# Replacements in a minibinder against a group I intron endonuclease

The starting design is a 78-residue helical minibinder that lays its first two helices, and the loop between them, against a group I intron endonuclease from Streptococcus pneumoniae. All structures and outcomes here are computed, not measured.

Target sequence: MLNLSVLDGSQHVRIGLESATAQGFKLHSILEREISSVEFQDYRNVRLTYQELKSIIKNQNPTWKTALSHLNAIYLQTDTKTGKQYVGSAYGKQKLWGRWTEYVETYHGVNKALKELFKKEGASYFEDYFTYMLLEVLPSDNKEIGNTVISRESWWKIALQTREFGYNCN

Starting binder sequence: MSLEEKDKKRALKVVKILKTAPGINYEAVYVTLQIVLRKLGITKKEFSDPKIIFATFGSENTPENAKKLAEKAEKVLQ

Predicted structure:
Amino acid sequence: MLNLSVLDGSQHVRIGLESATAQGFKLHSILEREISSVEFQDYRNVRLTYQELKSIIKNQNPTWKTALSHLNAIYLQTDTKTGKQYVGSAYGKQKLWGRWTEYVETYHGVNKALKELFKKEGASYFEDYFTYMLLEVLPSDNKEIGNTVISRESWWKIALQTREFGYNCN
Amino acid sequence: MSLEEKDKKRALKVVKILKTAPGINYEAVYVTLQIVLRKLGITKKEFSDPKIIFATFGSENTPENAKKLAEKAEKVLQ
């Protein structure tokens, strides 16, 4: 096991027993929270870059897939270059996993303002600058889930002012 | 209203949410506050250092921790 004092930027050679890919993954993980610990009740620690989300989706990571396939949620995207944010929701048959898969595949999730951003800046803009977090998890047994989602999404748009300072058009 | 006044008002609204709203993801709301503080030129380490933020929310995402950070930000916004 590597000595953490070796990771202070001066002892690359001892880490070199691992591949360059392994070094890249470890350095990336050191700068962020442990993503593998995300459970249903730990949704507050979900904070993913586009590349991390893409990796989770494409590799069908089983812990993440199980968790996100059962979540009705209000989520938050942040454009870290401009500080603009987008409030969205996921519920119904696809849940959060299905909705976030759409962002991995299309970048813009078919949202008007994000489609315009994609046309202007291209895929690399999302790959370089977008992050994904959860604001609120909604009960899965709520027969009025559609109405609840509308209400909570609007509350968050008002609270975080994403209509004026972000990408929410409505 | 000037851009600085709009950003101060935005920041104070988020501060109020952090101090008063129960049962929410306080770290996510704090990201919004960080964005606005940076726009206002408030770059003190206690508000912007990811290591301090992760230590605060990563082990305990609680209303008490959120309130403490919000109160510090409120003082700087005055």

From helix 1, the binder's Lys6, Arg10, Lys13 and Ile17 follow the target's surface from Phe165 back to Ile158. In the loop, Ile24 rests against the target's Trp156, while Asn25 hydrogen-bonds to the strand backbone at Leu134 and Leu135. Helix 2 covers the target's Met133, Gln85 and Leu160. Further along, the binder's Phe54 and Asn61 meet the target's Arg47 and Arg44, respectively.

Replacements always refer to the binder. Each candidate is compared with the baseline, the best design up to that point.

## Lys45Pro/Phe54Gln

With Lys45Pro/Phe54Gln, the binder is predicted to perform about like the baseline. Loop position 45 has no lasting contact with the target as either residue. In helix 3, glutamine gives up the contact that Phe54 makes with the target's Arg47, which suggests that contact contributes little. The starting design remains the baseline.

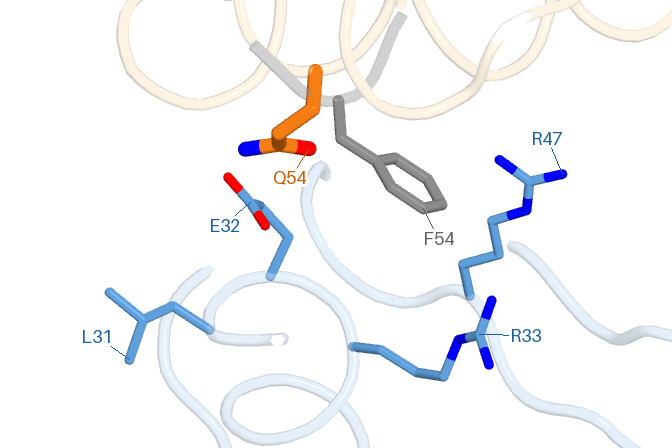
Phe54Gln near the target's Leu31, Glu32, Arg33 and Arg47, with the old side chain gray, the new one orange and target residues blue. Here and below, any dashes link polar atoms that lie close in one sampled model; the description keeps to bonds found in a majority of the models.

## Tyr26Leu

All told, the Tyr26Leu variant is predicted to bind far more weakly. Neither residue at this helix 2 position engages the target steadily, yet the binder moves. Its Asn25 loses the target's Arg44 and the backbone bond to Leu135, and its Ile35 leaves Gln85. New contacts with the target's Gly83 and Trp155 do not compensate. The tyrosine may support the binder's own fold, and it stays.

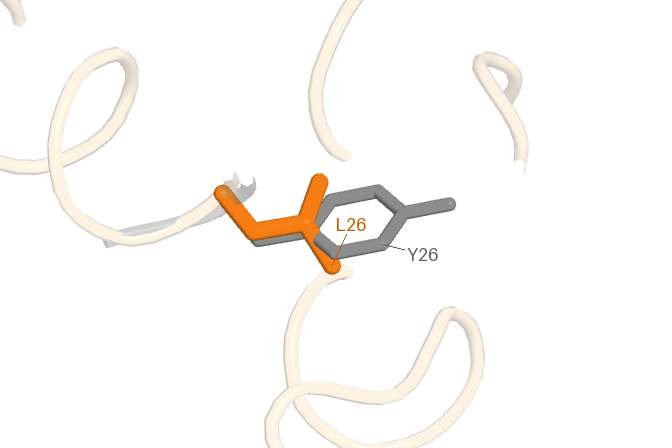
Tyr26Leu, with the old binder laid onto the new pose and no target residue close enough to draw.

## Ala28Pro/Thr32Ile

The predicted outlook for Ala28Pro/Thr32Ile is strongly negative, and the binder cannot be placed reliably. In the baseline, Ala28 sits against the target's Met133, while Thr32 hydrogen-bonds to Gln85 and touches Leu160. Proline can distort a helix and isoleucine has no hydroxyl, so either could be responsible. Both are dropped.

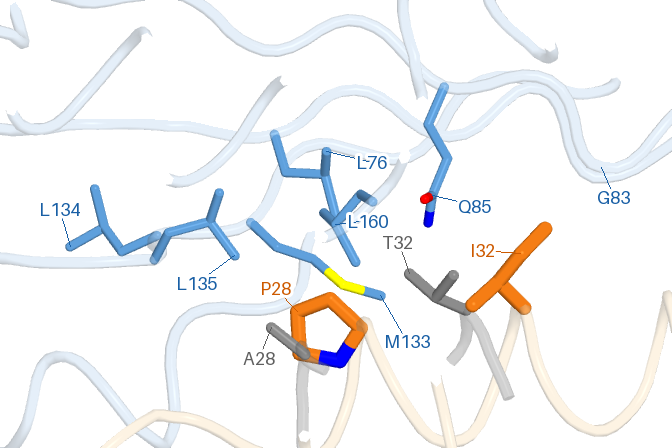
Ala28Pro/Thr32Ile with the target's Gln85, Met133, Leu134, Leu135 and Leu160.

## Lys13Leu/Val31Ile

Lys13Leu/Val31Ile is predicted to strongly disfavor complex formation. Leu13 still touches the target's Gln161 but cannot make the lysine's hydrogen bond to the Ile158 backbone. Ile31 keeps its contact with Met133, though its extra carbon may crowd helix 2: the binder's Asn25 loses its backbone bond to Leu135, and Ile35 loses Gln85. Neither replacement is kept.

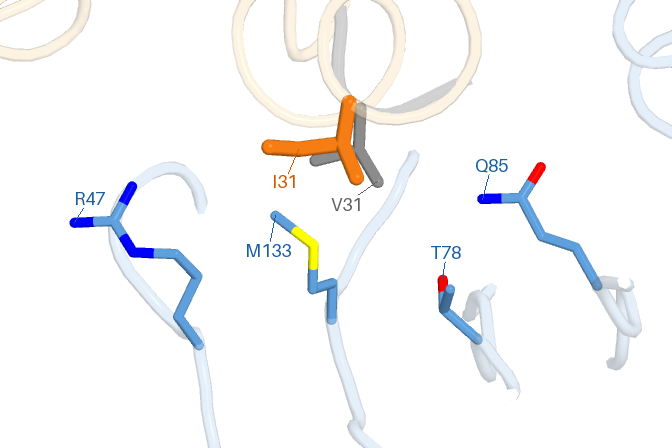
Val31Ile beside the target's Arg47, Thr78, Gln85 and Met133.

## Glu27Asp/Ile35Tyr

Glu27Asp/Ile35Tyr gives a worse predicted binder. The shorter aspartate preserves the salt bridge to the target's Arg47. Tyr35 keeps Gly83 but trades Gln85 for Thr78 and Thr80. The binder resettles, bringing its Val29 against Leu160 and breaking the Asn25 backbone bond to Leu135. The ring may be too bulky for this spot, and the baseline stands.

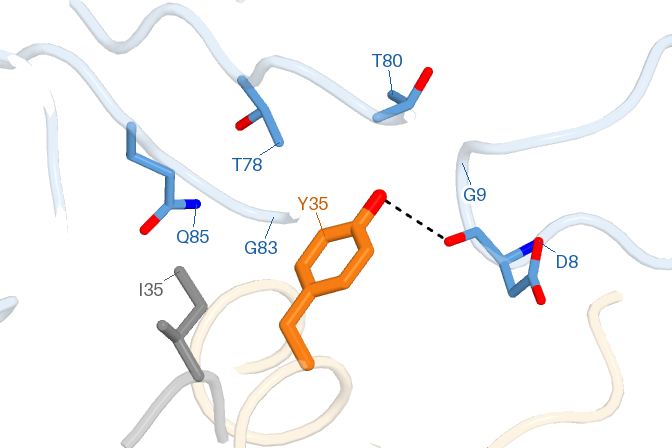
Ile35Tyr with the target's Thr78, Thr80, Gly83 and Gln85.

## Ser48Phe

With Ser48Phe, the predicted interaction is reinforced. The binder's placement changes, but neither serine nor phenylalanine at this loop position holds a steady contact with the target, so the contacts do not explain the gain. This candidate becomes the baseline.

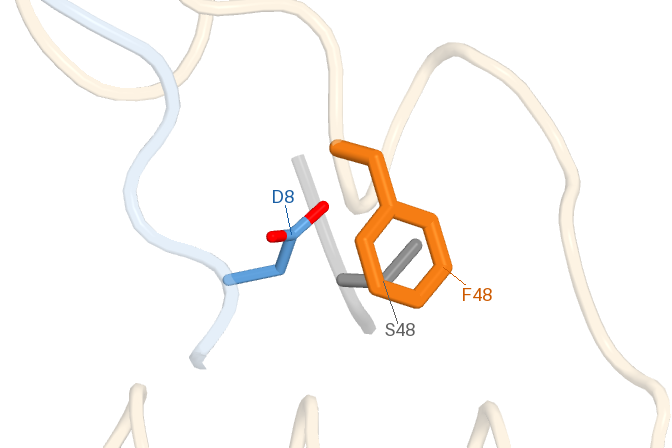
Ser48Phe near the target's Asp8.

## Arg10Tyr/Glu27Ile

With Arg10Tyr/Glu27Ile, the binder is predicted to fall far short of the baseline, and no dependable arrangement emerges. Arg10 normally lies against the target's Gln161 and Phe165, where a rigid ring may fit less well than a flexible chain. Glu27 only grazes Arg14, Arg44, Asn45 and Met133 in this baseline, but isoleucine removes an acid from a positively charged neighborhood. Both are discarded.

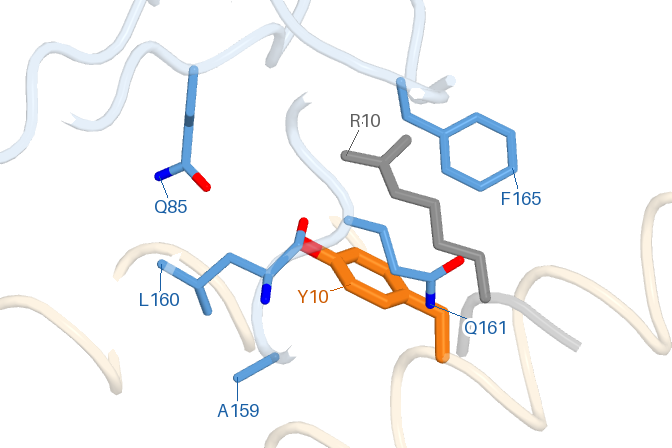
Arg10Tyr with the target's Gln85, Leu160, Gln161 and Phe165.

## Ile35Ala/Phe57Tyr

Overall, the Ile35Ala/Phe57Tyr variant is expected to bind far more weakly. Alanine still touches the target's Gly83 but no longer reaches Gln85, and Tyr57 in helix 3 loses the phenylalanine's faint contact with Asn45. The binder moves, and its Asn25 again loses the backbone bond to Leu135. Position 35 may need a medium-sized side chain, although neither candidate isolates it. The baseline is unchanged.

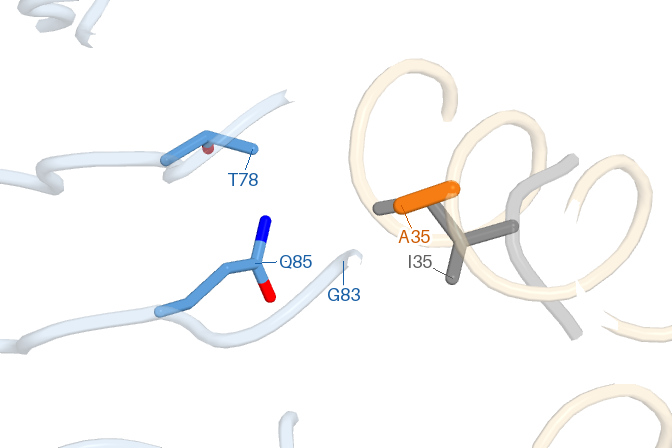
Ile35Ala beside the target's Thr78, Gly83 and Gln85.

## Ala21Val/Phe54Glu

For Ala21Val/Phe54Glu, the predicted outlook is positive. In the loop, valine turns a glancing contact with the target's Trp155 into real packing, a sensible use of a branched hydrocarbon beside an indole ring. Phe54, which in this baseline touches the target's Leu4, gives way to a glutamate with no regular partner, and the binder repositions. The valine is the more obvious explanation, but is not tested alone. Both carry forward.

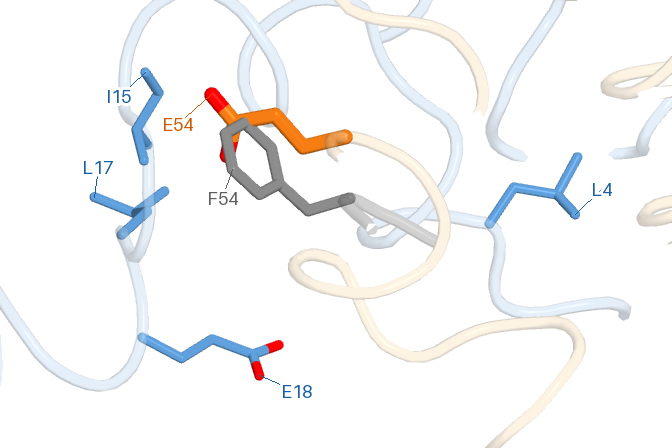
Phe54Glu near the target's Leu4, Ile15, Leu17 and Glu18.

## Asn61Leu

Asn61Leu is predicted to disfavor complex formation. The loop asparagine lies against the target's Arg44, whereas leucine finds no stable partner and the binder shifts. The cause could be the lost contact or a change in the loop's own shape, since asparagine suits turns better than leucine does. Asn61 stays.

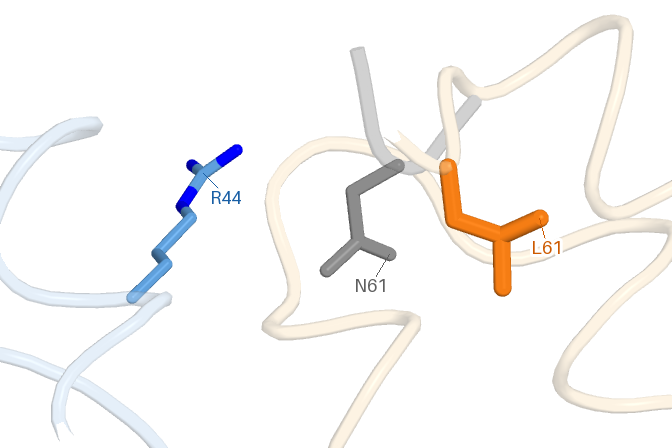
Asn61Leu beside the target's Arg44.

## Lys6Arg/Phe48Ile

Lys6Arg/Phe48Ile yields a worse predicted binder. Arg6 settles against the target's Phe165, where the lysine only brushes Glu164 and Phe165 in this baseline. Ile48 loses the phenylalanine's slight contact with the target's Val6. These small differences hardly explain the result, though removing the previously helpful Phe48 is a reasonable suspect. Neither is adopted.

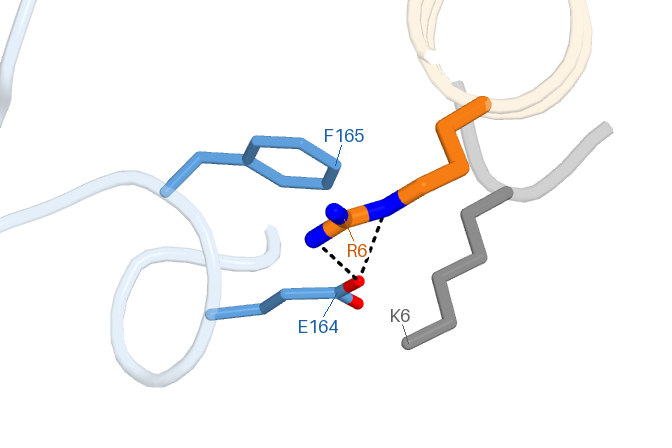
Lys6Arg with the target's Glu164 and Phe165.

## Asn25Lys/Pro50Glu

With Asn25Lys/Pro50Glu, the predicted interaction is severely undermined, leaving no trustworthy model of the complex. Pro50 in helix 3 has no regular target contact. Asn25, however, nestles against Arg44 and Leu135 and hydrogen-bonds to the backbone of Leu134 and Leu135. A long, positive lysine beside that arginine is the likelier problem, though losing the proline could affect the fold. Both are dropped.

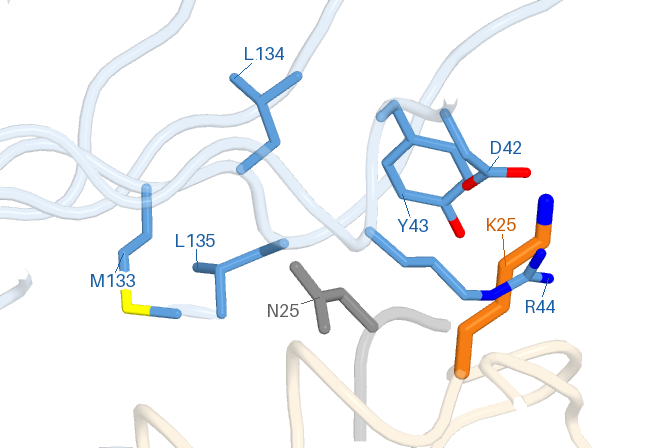
Asn25Lys, with the variant laid onto the earlier design's pose, near the target's Arg44, Met133, Leu134 and Leu135.

## Lys13Ile/Ile17Val

With Lys13Ile/Ile17Val, the binder is predicted to roughly match the baseline, which is retained. The binder adjusts its position, and Ile13 exchanges the lysine's contacts with the target's Ile158 and Gln161 for one with Leu2. The smaller Val17 only skims Trp155 and Ala159. The Lys13 hydrogen bond thus appears dispensable here, which casts more suspicion on Val31Ile in the earlier pair.

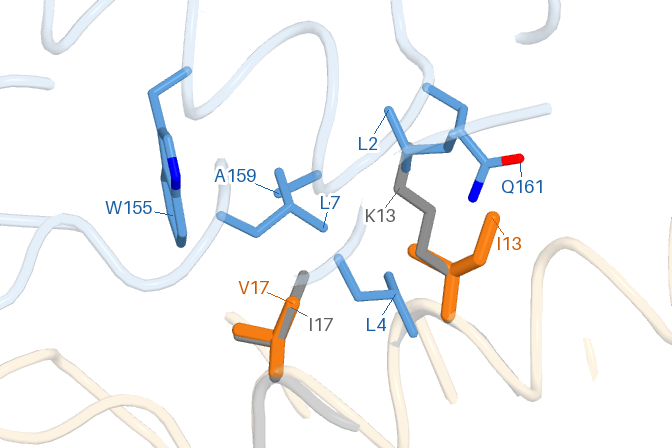
Lys13Ile/Ile17Val, with the old binder laid onto the new pose, near the target's Leu2, Trp155, Ala159 and Gln161.

## Asp7Leu/Gly58Asn

Taken together, Asp7Leu/Gly58Asn is predicted to strengthen binding. Position 7 in helix 1 only grazes the target's Phe165 as either residue, and loop position 58 swaps a faint contact with Asn45 for one with Arg14. As the binder resettles, its Lys39 gains a hydrogen bond to the target's Thr82 backbone. Its Asn61 leaves Arg44, so that contact is apparently not essential. The benefit may be indirect and cannot be assigned to either replacement. Both enter the baseline.

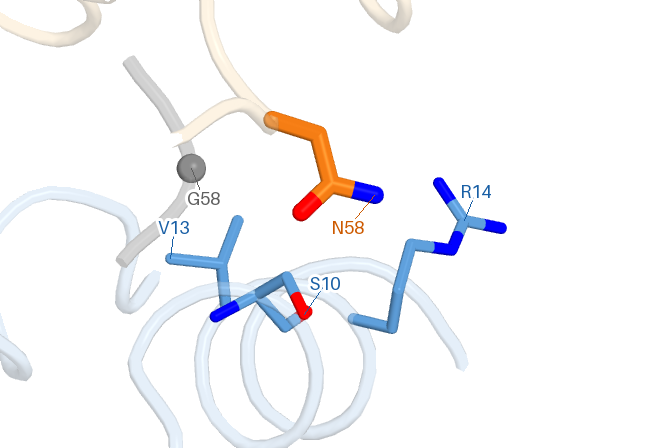
Gly58Asn near the target's Ser10, Val13 and Arg14.

## Thr32Ser

Thr32Ser is predicted to disfavor the complex. Serine keeps the hydrogen bond to the target's Gln85, but without the methyl group it loses Leu160. The binder's Lys6 also loses its salt bridge to Glu164, and Arg10 its hydrogen bond to the Leu160 backbone. This single replacement suggests that a hydroxyl is not enough, and that the methyl helps seat both helices. Thr32 stays.

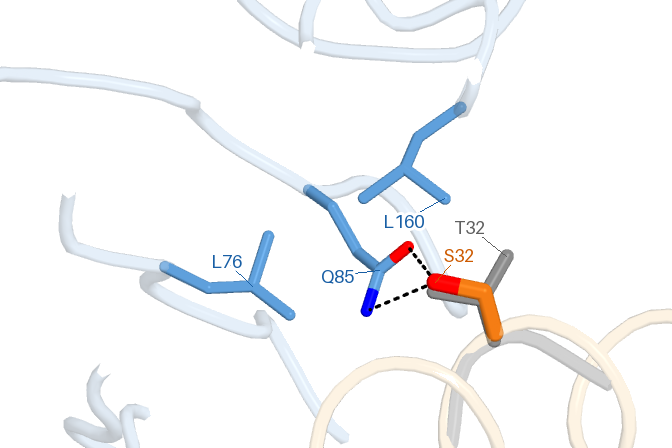
Thr32Ser with the target's Leu76, Gln85 and Leu160.

## Val31Asn/Phe57Ser

Val31Asn/Phe57Ser makes a far worse predicted binder. Polar Asn31 only brushes the target's Arg47 and Met133, where valine fits against the methionine. Ser57 makes marginal contacts with Arg44 and Asn45, and losing the ring may loosen the binder's fold. The binder's Arg10 and Thr32 gain contacts with Gln85, but Asn25 loses its packing against Leu134. Neither replacement is retained.

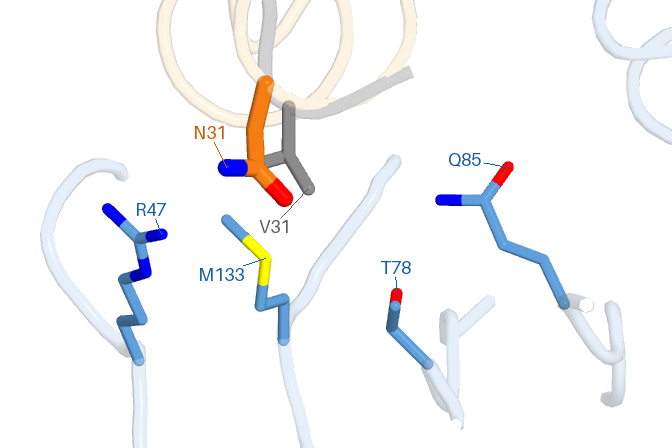
Val31Asn beside the target's Arg47, Thr78, Gln85 and Met133.

## Lys9Gly/Glu54Arg

With Lys9Gly/Glu54Arg, the predicted interaction is essentially undisturbed. Gly9 in helix 1 gives up a slight contact with the target's Gln161. Glu54 forms a salt bridge with the target's Arg14 in this baseline, and arginine abolishes it. The binder shifts and its Asn25 picks up Tyr43, so the bridge seems either minor or compensated. The baseline stands.

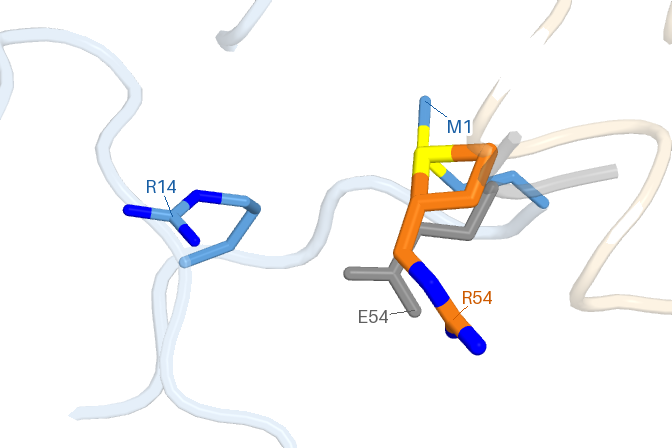
Glu54Arg near the target's Met1 and Arg14.

## Arg10Lys

With Arg10Lys, the binder is predicted to underperform the baseline. Lysine keeps the charge and the contacts with the target's Gln161 and Phe165, but not the hydrogen bond to the Leu160 backbone. The binder moves, its Lys6 losing Glu164 and its Asn25 losing both the Leu134 packing and the Leu135 backbone bond. Arginine's reach and guanidinium group seem to matter beyond charge, and it stays.

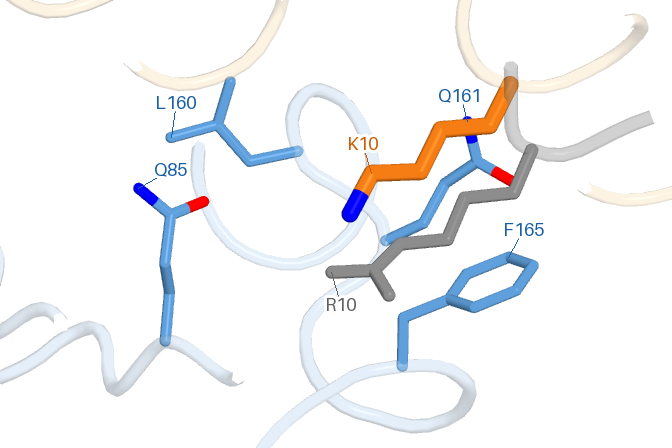
Arg10Lys with the target's Gln85, Leu160, Gln161 and Phe165.

## The final design and what the target wants

The best design carries Asp7Leu/Ala21Val/Ser48Phe/Phe54Glu/Gly58Asn. It is predicted to bind far better than the start, with a confidently modelled interface.

Final binder sequence: MSLEEKLKKRALKVVKILKTVPGINYEAVYVTLQIVLRKLGITKKEFFDPKIIEATFNSENTPENAKKLAEKAEKVLQ

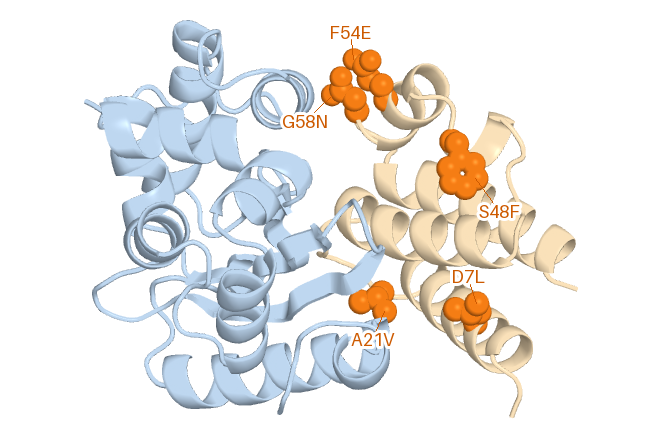
The whole final complex, with the target pale blue, the binder pale orange and side chains that differ from the start as orange spheres.

The predictions favor keeping the binder's Asn25 against the target's strand at Leu134 and Leu135, since many weaker candidates loosen that attachment. Single replacements support arginine at binder position 10, bonded to the Leu160 backbone, and threonine at 32, offering a hydroxyl to Gln85 and a methyl to Leu160. They also support Tyr26, Phe48 and Asn61, probably for indirect reasons.

Elsewhere the modelled interface relies on compact nonpolar side chains: the binder's Ile17 and Val21 against the target's Trp155, Ile24 and Val29 against Trp156, Ala28 and Val31 against Met133, and Ile35 against Gly83 and Gln85. Around the edge, the binder's Lys6, Glu27 and Lys39 add polar links to Glu164, Asn45 and Thr82, while positions 13 and 54 appear more tolerant.

The predictions argue against trimming Thr32 or substituting lysine for Arg10. With less certainty, because the replacements come in pairs, they also discourage lysine at 25, proline at 28, a larger or polar residue at 31, a marked size change at 35, and replacing Phe57.